The target is a Fusarium Ecp2 effector protein domain-containing protein: MKFTTIFAAAALTLTVSAKSPLPPSRPLLEGTVNSDRDCKRAITKWTIDENAHDRCVIFDEELEGVEDYAVKSLKVDALNNDKCGLWVYSDHGCHMAAHRVEPKTCVVADRWGWRSYAIFCL

The starting nanobody, numbered sequentially and not by an antibody scheme, is: QVQLVESGGGLVQAGGSLRLSCAASGFTDTIIIMAWFRRAPGKEREFVAAITLSRGTTWYTDSVKGRFTISRDHAKNTVSLQMNSLRPEDTAVYYCATLTLLGPGWYWGQGTRVTVSA

Folding the sequences together gives this model.
């Protein structure tokens, strides 16, 4: 290894980057949908911008890589607007078994999975 | 804690019309959606129509599109369901329901009976 460590300084390159001042666009929701019943095996990340509300969204049509009946649990880290609520449903039309999602809580589906969601705001 | 009171149910002949009303009280500043569901004898409760209180966005189950109209009354925290061209298969107990920021799911009224005779 004589040197190839040219710069193990790799550390430096860690560049970890400091993305300090990102004023991100503020997603209304950030979280995951998961294939297991304990929020451990993420299928994909789940993000929605502040302007996306008042419509029923079908998981397997809108999220890449999500098959119908595959979402067995979900969790959101935050809902970035206290005038909005997030509901998940066991059908494709945001009708049945509405269940409000609280941040930081793993929400486990019944035997059929979570199939649609909606964010509604005051 | 939100309370919902339905009114306007009754007996009507096929082809006729009825207007249902639902008045909400308690915690009304947290109400996000008001909706109607119905339960026919021997069947499970099914969704009929909903409206958001913010923008007035509406949606309906397919069997009532074009015949039923949900609307809101800003002054009274009241939602109405205008039911036109009624059919015998619309016979059911109709329930007002709401989603709020305080509760986990649908809150339900006691229901009002609609009977459509041939």
């Amino acid at each position: 290894m004589k040197f190839t460590t040219i710069f193990a300084a790799a550390a430096l390159t860690l560049t970890v980057s400091a993305k300090s001042p990102l004023p991100p666009s503020r997603p209304l929701l950030e979280g995951t949908v998961n294939s297991d019943r304990d929020c451990k095996r993420a299928i994909t990340k789940w993000t929605i911008d502040e302007n996306a509300h008042d419509r029923c969204v079908i998981f397997d049509e809108e999220l890449e890589g999500v098959e119908d009946y595959a979402v067995k649990s979900l969790k959101v880290d935050a809902l970035n607007n206290d005038k909005c609520g997030l509901w998940v449903y066991s059908d494709h039309g945001c009708h049945m078994a509405a269940h409000r999602v609280e941040p930081k809580t793993c929400v486990v589906a019944d035997r059929w999975g979570w199939r649609s969601y909606a964010i509604f705001c005051l | 804690q939100v309370q919902l009171v339905e009114s306007g149910g009754g007996l009507v002949q096929a082809g006729g019309s009825l207007r249902l009303s639902c008045a909400a009280s308690g915690f009304t500043d947290t109400i996000i959606i008001m909706a109607w569901f119905r339960r026919a004898p021997g069947k499970e409760r099914e969704f009929v129509a909903a409206i958001t209180l913010s923008r007035g966005t509406t949606w309906y189950t397919d069997s009532v599109k074009g015949r039923f109209t949900i609307s809101r009354d800003h002054a009274k925290n009241t939602v109405s369901l205008q039911m036109n061209s009624l059919r015998p298969e619309d016979t059911a107990v109709y329930y007002c329901a709401t989603l709020t920021l305080l509760g986990p799911g649908w809150y339900w009224g006691q229901g009002t009976r609609v009977t459509v005779s041939a």

Every structure and outcome here is a computed prediction, and none comes from a measurement.

## G105W in CDR3

The first variant carries G105W, and its predicted effect on binding is detrimental. The binder's G105 only grazes the target's A98, and with tryptophan there, the nanobody cannot be placed reliably on the target. Glycine fits tight spaces and allows unusual backbone angles, so a bulky ring may crowd or reshape the loop. The starting design remains the template, meaning the best design so far, on which the next change is made.

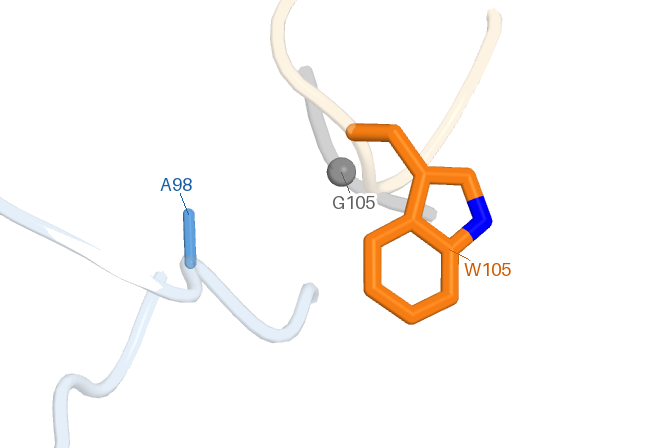
G105W beside the target's A98, with the old residue in gray, the new side chain in orange and the target in blue. Each close-up shows one of several predicted models, with close polar atoms joined by dashes; some don't hold up in repeat predictions, and the text doesn't count them.

## I32D in CDR1

The takeaway for I32D is that predicted binding deteriorates. In the template, I32 rests against the target's F120, C121 and L122, whereas the aspartate variant has no dependable binding pose. A carboxylate is costly to strip of water, and this nonpolar patch offers little in return, which probably explains the loss. The template keeps I32.

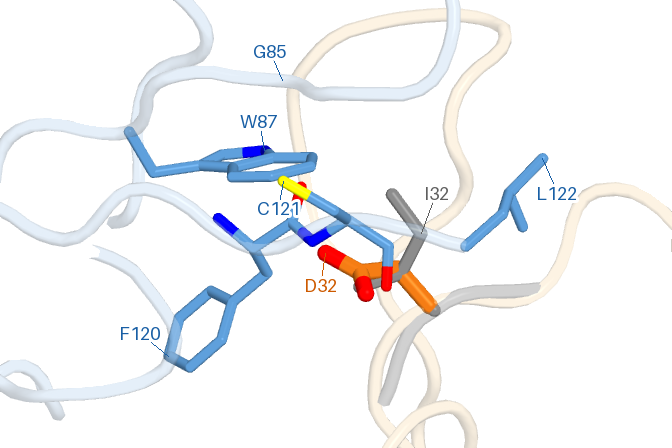
I32D laid onto the template's pose, with the target's G85, W87, F120, C121 and L122.

## I33L in CDR1

After I33L, the binder is predicted to bind much more tightly. Both side chains lie against the target's F120, and the contacts that change are elsewhere. The binder's T52 and T57 gain hydrogen bonds to the target's D54, T52 also packs against it, and the binder's R55 loses its salt bridge to it.

Leucine branches one carbon farther from the backbone than isoleucine, which may let the nanobody settle better around F120, though the contacts alone do not explain so large a gain. This variant becomes the template.

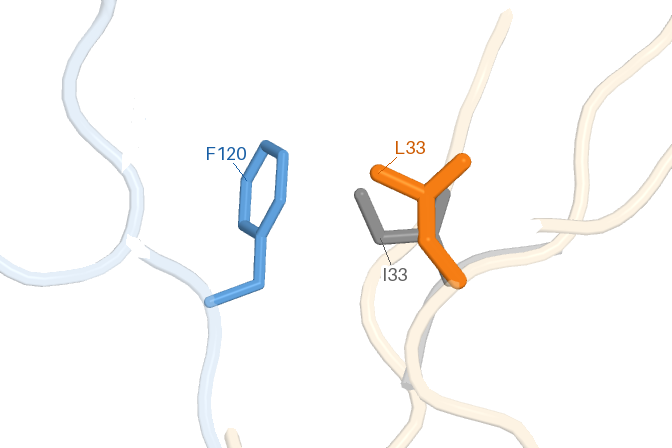
I33L next to the target's F120.

## T52M in CDR2

Consider T52M. Relative to the template, computed affinity is neither raised nor lowered. Methionine preserves threonine's packing against the target's D54 and F120 but has no hydroxyl to donate a hydrogen bond to D54. The binder's T57 also loses its bond to that aspartate, while its R55 packs there and recovers the salt bridge. These losses and gains plausibly cancel, and the change is not kept.

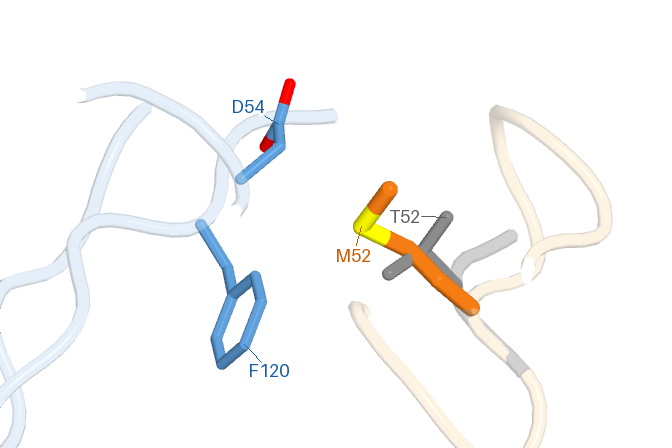
T52M with the target's D54 and F120.

## P104G in CDR3

With P104G, the modelled binder appears to hold the target just as tightly. The backbone of P104 forms a hydrogen bond with the backbone of the target's R100, and glycine makes the same bond. A main-chain contact can survive the removal of a side chain, and the proline ring seems dispensable in this variant. The template retains proline.

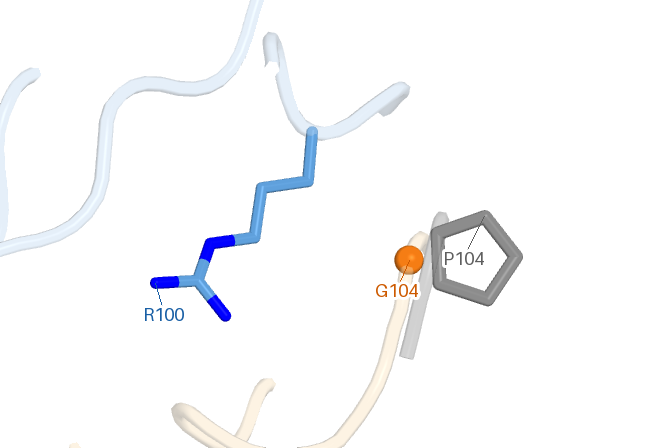
P104G alongside the target's R100.

## T100Y in CDR3

The T100Y variant is expected to bind less avidly than the template. Threonine only brushes the target's W87 and R100, and tyrosine, for all its size, merely brushes W87.

Elsewhere, the binder's I32 and S54 lose their contacts with the target's C121, and its T57 loses the bond to the target's D54. The binder's S54 and R55 now engage that aspartate, and its T30 meets the target's L122. The ring may shift the interface without adding useful packing of its own. T100 stays.

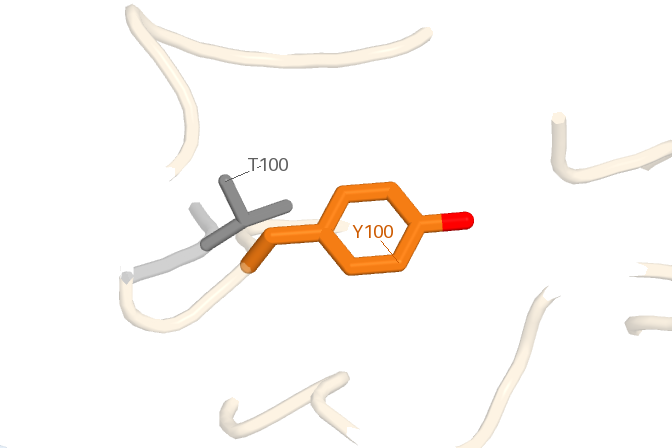
T100Y, with no target residue near enough to be drawn.

## I32L in CDR1

For the I32L variant, the predicted effect on binding is inconsequential. Leucine covers the same target residues that isoleucine does in the current template: W87, F120, C121 and L122. Hydrogen bonds rearrange in CDR2 and CDR3, with the binder's P104, for example, switching from the target's R100 to W87. Taken with I32D, this suggests that position 32 needs nonpolar character more than one exact shape. The template is unchanged.

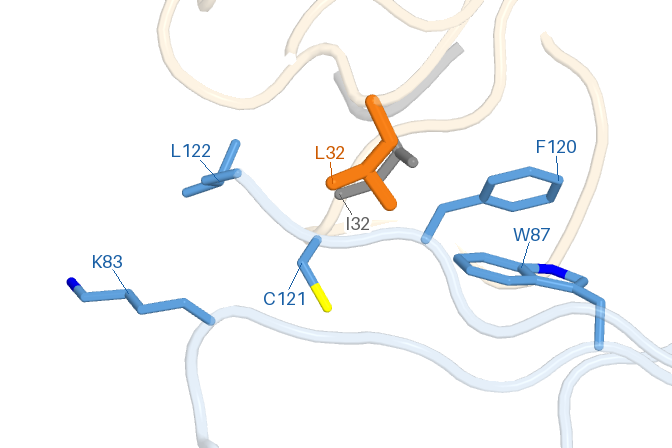
I32L among the target's K83, W87, F120, C121 and L122.

## T52R in CDR2

For T52R, the prediction is that binding improves. Where threonine offers the target's D54 a hydrogen bond, arginine forms a salt bridge, and it also bonds to the backbone of the target's C121. The binder's S54 and T57 give up their bonds to C121 and D54 respectively, while its framework residue F37 gains packing against the target's M96.

Methionine is also long but brings no gain here, so the benefit probably comes from arginine's charged, hydrogen-donating tip. T52R joins I33L in the template.

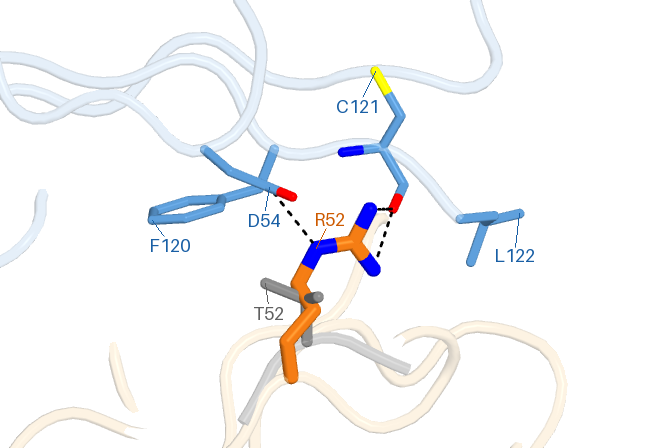
T52R with the target's D54, F120, C121 and L122.

## W106Y in CDR3

After W106Y, the binder is expected to bind more tightly. Tryptophan donates a hydrogen bond to the backbone of the target's H95 and lies against A98. Tyrosine does both and also packs against H95, while the binder's R52 picks up contact with the target's F120. The smaller ring seems to fit this target loop better while still supplying a donor. W106Y is carried forward.

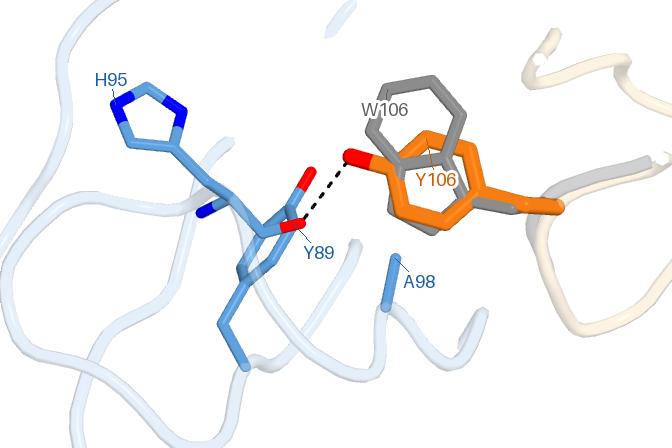
W106Y near the target's Y89, H95 and A98.

## G105L in CDR3

Consider G105L. Compared with the template, predicted affinity is sharply lowered. Glycine scarcely reaches the target's A98, whereas leucine packs against the target's H99. The added contact does not explain the loss. As with tryptophan, a large side chain may strain a loop shape that glycine adopts easily, costing more than the packing returns. The change is dropped.

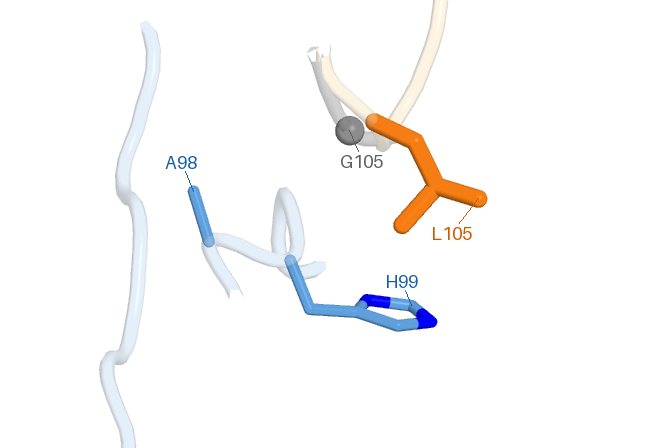
G105L beside the target's A98 and H99.

## S54G in CDR2

With S54G, the binder appears in the prediction to bind just as tightly. Since T52R, the binder's S54 has only glancing contact with the target's C121 and L122, and glycine makes no consistent contact at all. With R52 now bonding to the C121 backbone, the serine hydroxyl probably has little left to contribute. The template keeps serine.

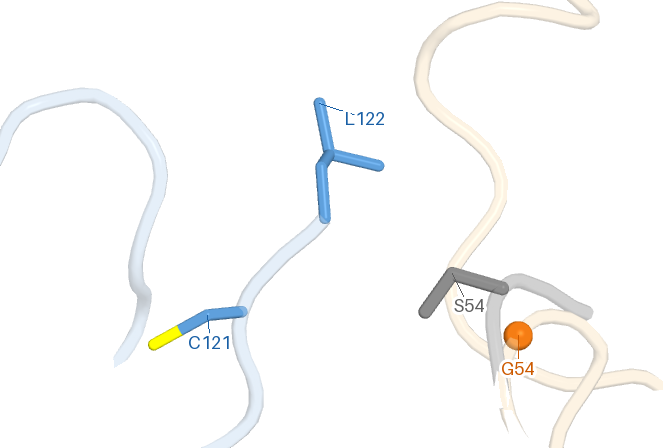
S54G near the target's C121 and L122.

## L99E in CDR3

The L99E variant is predicted to bind far less avidly than the template. The binder's L99 sits against the target's W87 and A98, and with glutamate no trustworthy arrangement of the complex emerges. The likely cause resembles that for I32D: a nonpolar contact is removed, and a charge is placed where it has no good partner. Leucine stays.

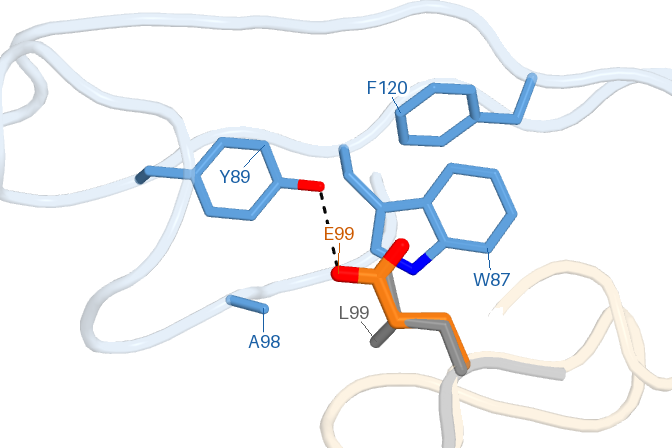
L99E with the target's W87, Y89, A98 and F120.

## D29W in CDR1

The computed verdict on D29W is that it makes no real difference to binding. Aspartate only skims the target's L122, and tryptophan does no more. A large hydrophobic side chain generally helps only when it has a surface to cover, and position 29 seems to lie too far toward the rim. The change is not adopted.

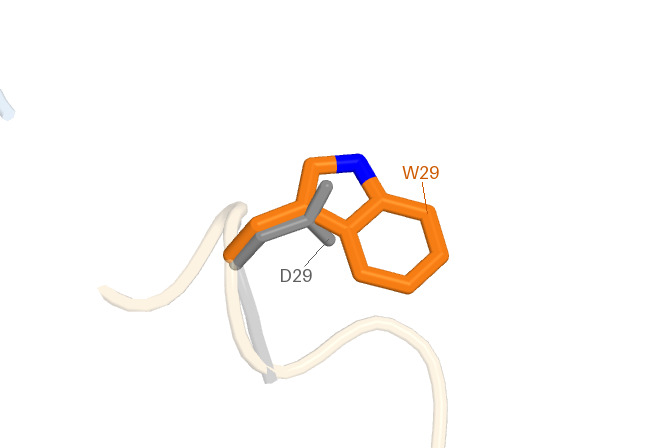
D29W, with no target residue close enough to show.

## Y106F in CDR3

The takeaway for Y106F is that modelled binding deteriorates severely. Phenylalanine still lies against the target's A98 but loses both the hydrogen bond to the H95 backbone and the packing against H95. The binder's F37 also parts from the target's M96.

Only the hydroxyl has been removed, so its bond probably anchors the nanobody to this loop. Tryptophan, which can also donate a hydrogen bond, makes the same link in the earlier templates. Y106 remains.

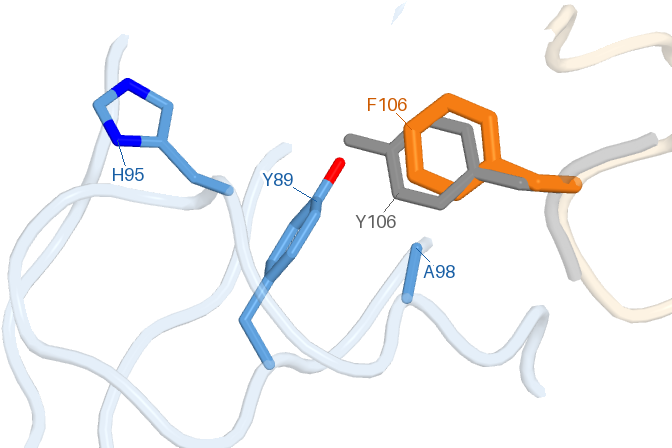
Y106F near the target's Y89, H95 and A98.

## G105A in CDR3

After G105A, the binder is predicted to bind as before. Alanine, like glycine, makes only marginal contact with the target's A98, and the binder's neighboring P104 gains packing against the target's H99. Glycine itself is therefore not required. The trouble with leucine and tryptophan more likely comes from bulk, although size alone does not explain why leucine causes the steeper drop. G105 stays in the template.

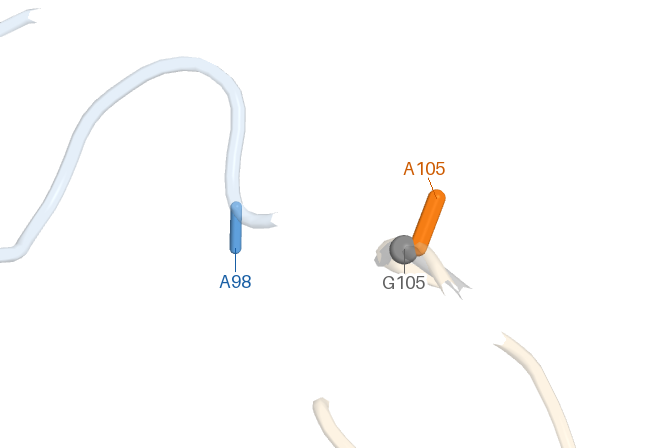
G105A beside the target's A98.

## D29S in CDR1

Consider D29S. Expected affinity stays level with that of the template. Serine, like aspartate, hardly reaches the target's L122. An acidic, a large aromatic and a small polar residue all fare alike here, which supports the view that position 29 contributes little to the interface. The template keeps aspartate.

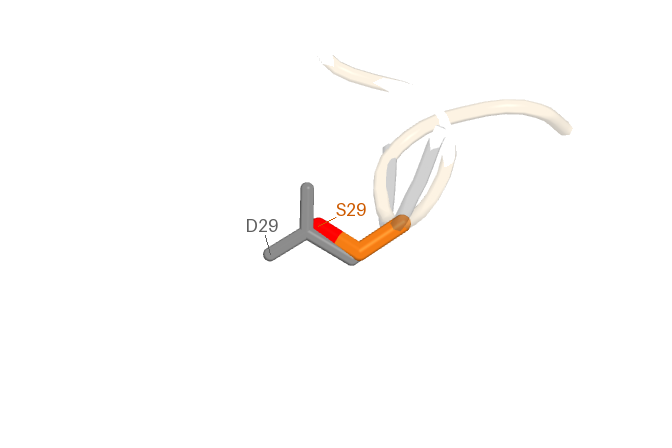
D29S, with no target residue within drawing distance.

## L99H in CDR3

With L99H, the modelled binder appears to hold the target much less tightly. Leucine contacts the target's W87 and A98. Histidine gives up A98 but packs against the target's W87, Y89 and F120 and forms a hydrogen bond to Y89.

These richer contacts do not account for the decline. Together with L99E, the result suggests that burying a polar group among these aromatic rings costs more than a hydrogen bond repays. L99 is retained.

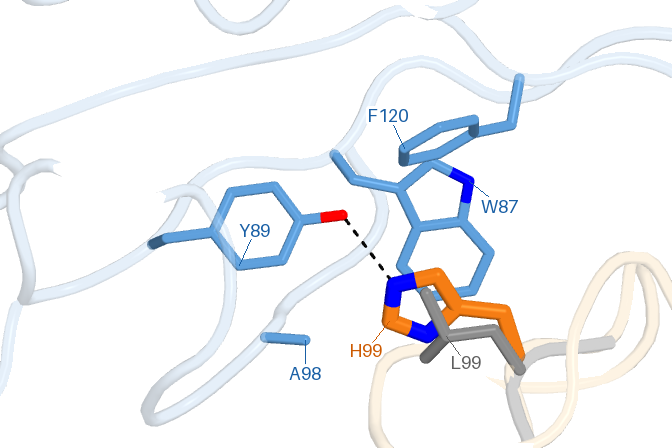
L99H among the target's W87, Y89, A98 and F120.

## P104S in CDR3

The P104S variant is expected to bind less avidly than the template. Serine preserves proline's main-chain hydrogen bond with the target's R100, so the contacts leave the loss unexplained. Lost rigidity is not a sufficient reason either, since the more flexible glycine is tolerated, albeit in an earlier template. The change is set aside.

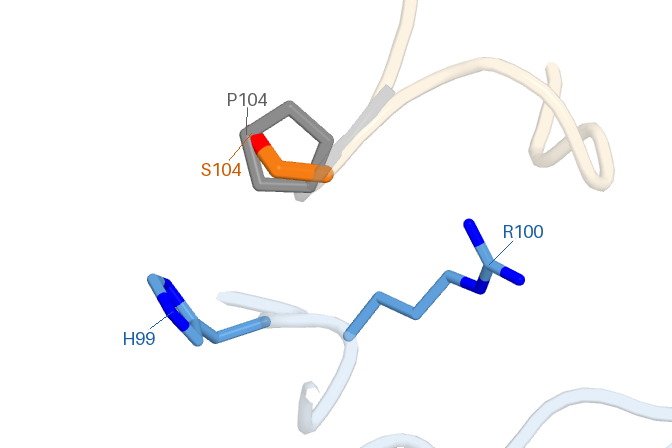
P104S alongside the target's H99 and R100.

## The final design and the target's preferences

The best design combines I33L, T52R and W106Y. It is predicted to bind far better than the starting nanobody, and its interface is modelled with confidence.

Its sequence is: QVQLVESGGGLVQAGGSLRLSCAASGFTDTIILMAWFRRAPGKEREFVAAIRLSRGTTWYTDSVKGRFTISRDHAKNTVSLQMNSLRPEDTAVYYCATLTLLGPGYYWGQGTRVTVSA

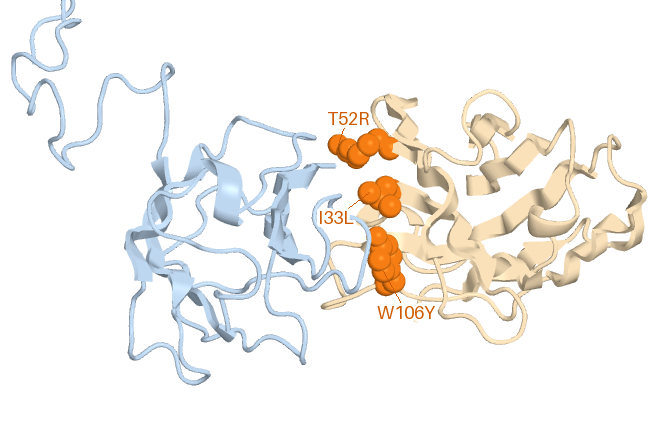
The whole final complex, with the target in pale blue, the binder in pale orange and the side chains changed by I33L, T52R and W106Y as orange spheres.

The predictions favor aliphatic side chains over the target's nonpolar surface around W87, F120 and L122. Binder position 32 accepts isoleucine or leucine, position 33 strongly prefers leucine to isoleucine, and position 99 does best with leucine among the residues tried. The binder's L101 adds packing against the target's K83, C84 and L122, and its F37, F47 and W59 meet the target's H95 or M96, though no variant tests these positions.

Polar groups are favored where they have a specific partner. Arginine at binder position 52 pairs with the target's D54, as the binder's R55 also does in the final design, and reaches the C121 backbone. Position 106 calls for an aromatic ring that can donate a hydrogen bond to the backbone of the target's H95, with tyrosine ahead of tryptophan.

Binder positions 29 and 54 are indifferent to the changes tried, while position 104 tolerates glycine and position 105 should stay as small as glycine or alanine. The predictions argue against a negative charge at 32, polar or charged residues at 99, tyrosine at 100, serine at 104, bulk at 105 and a ring without a donor at 106.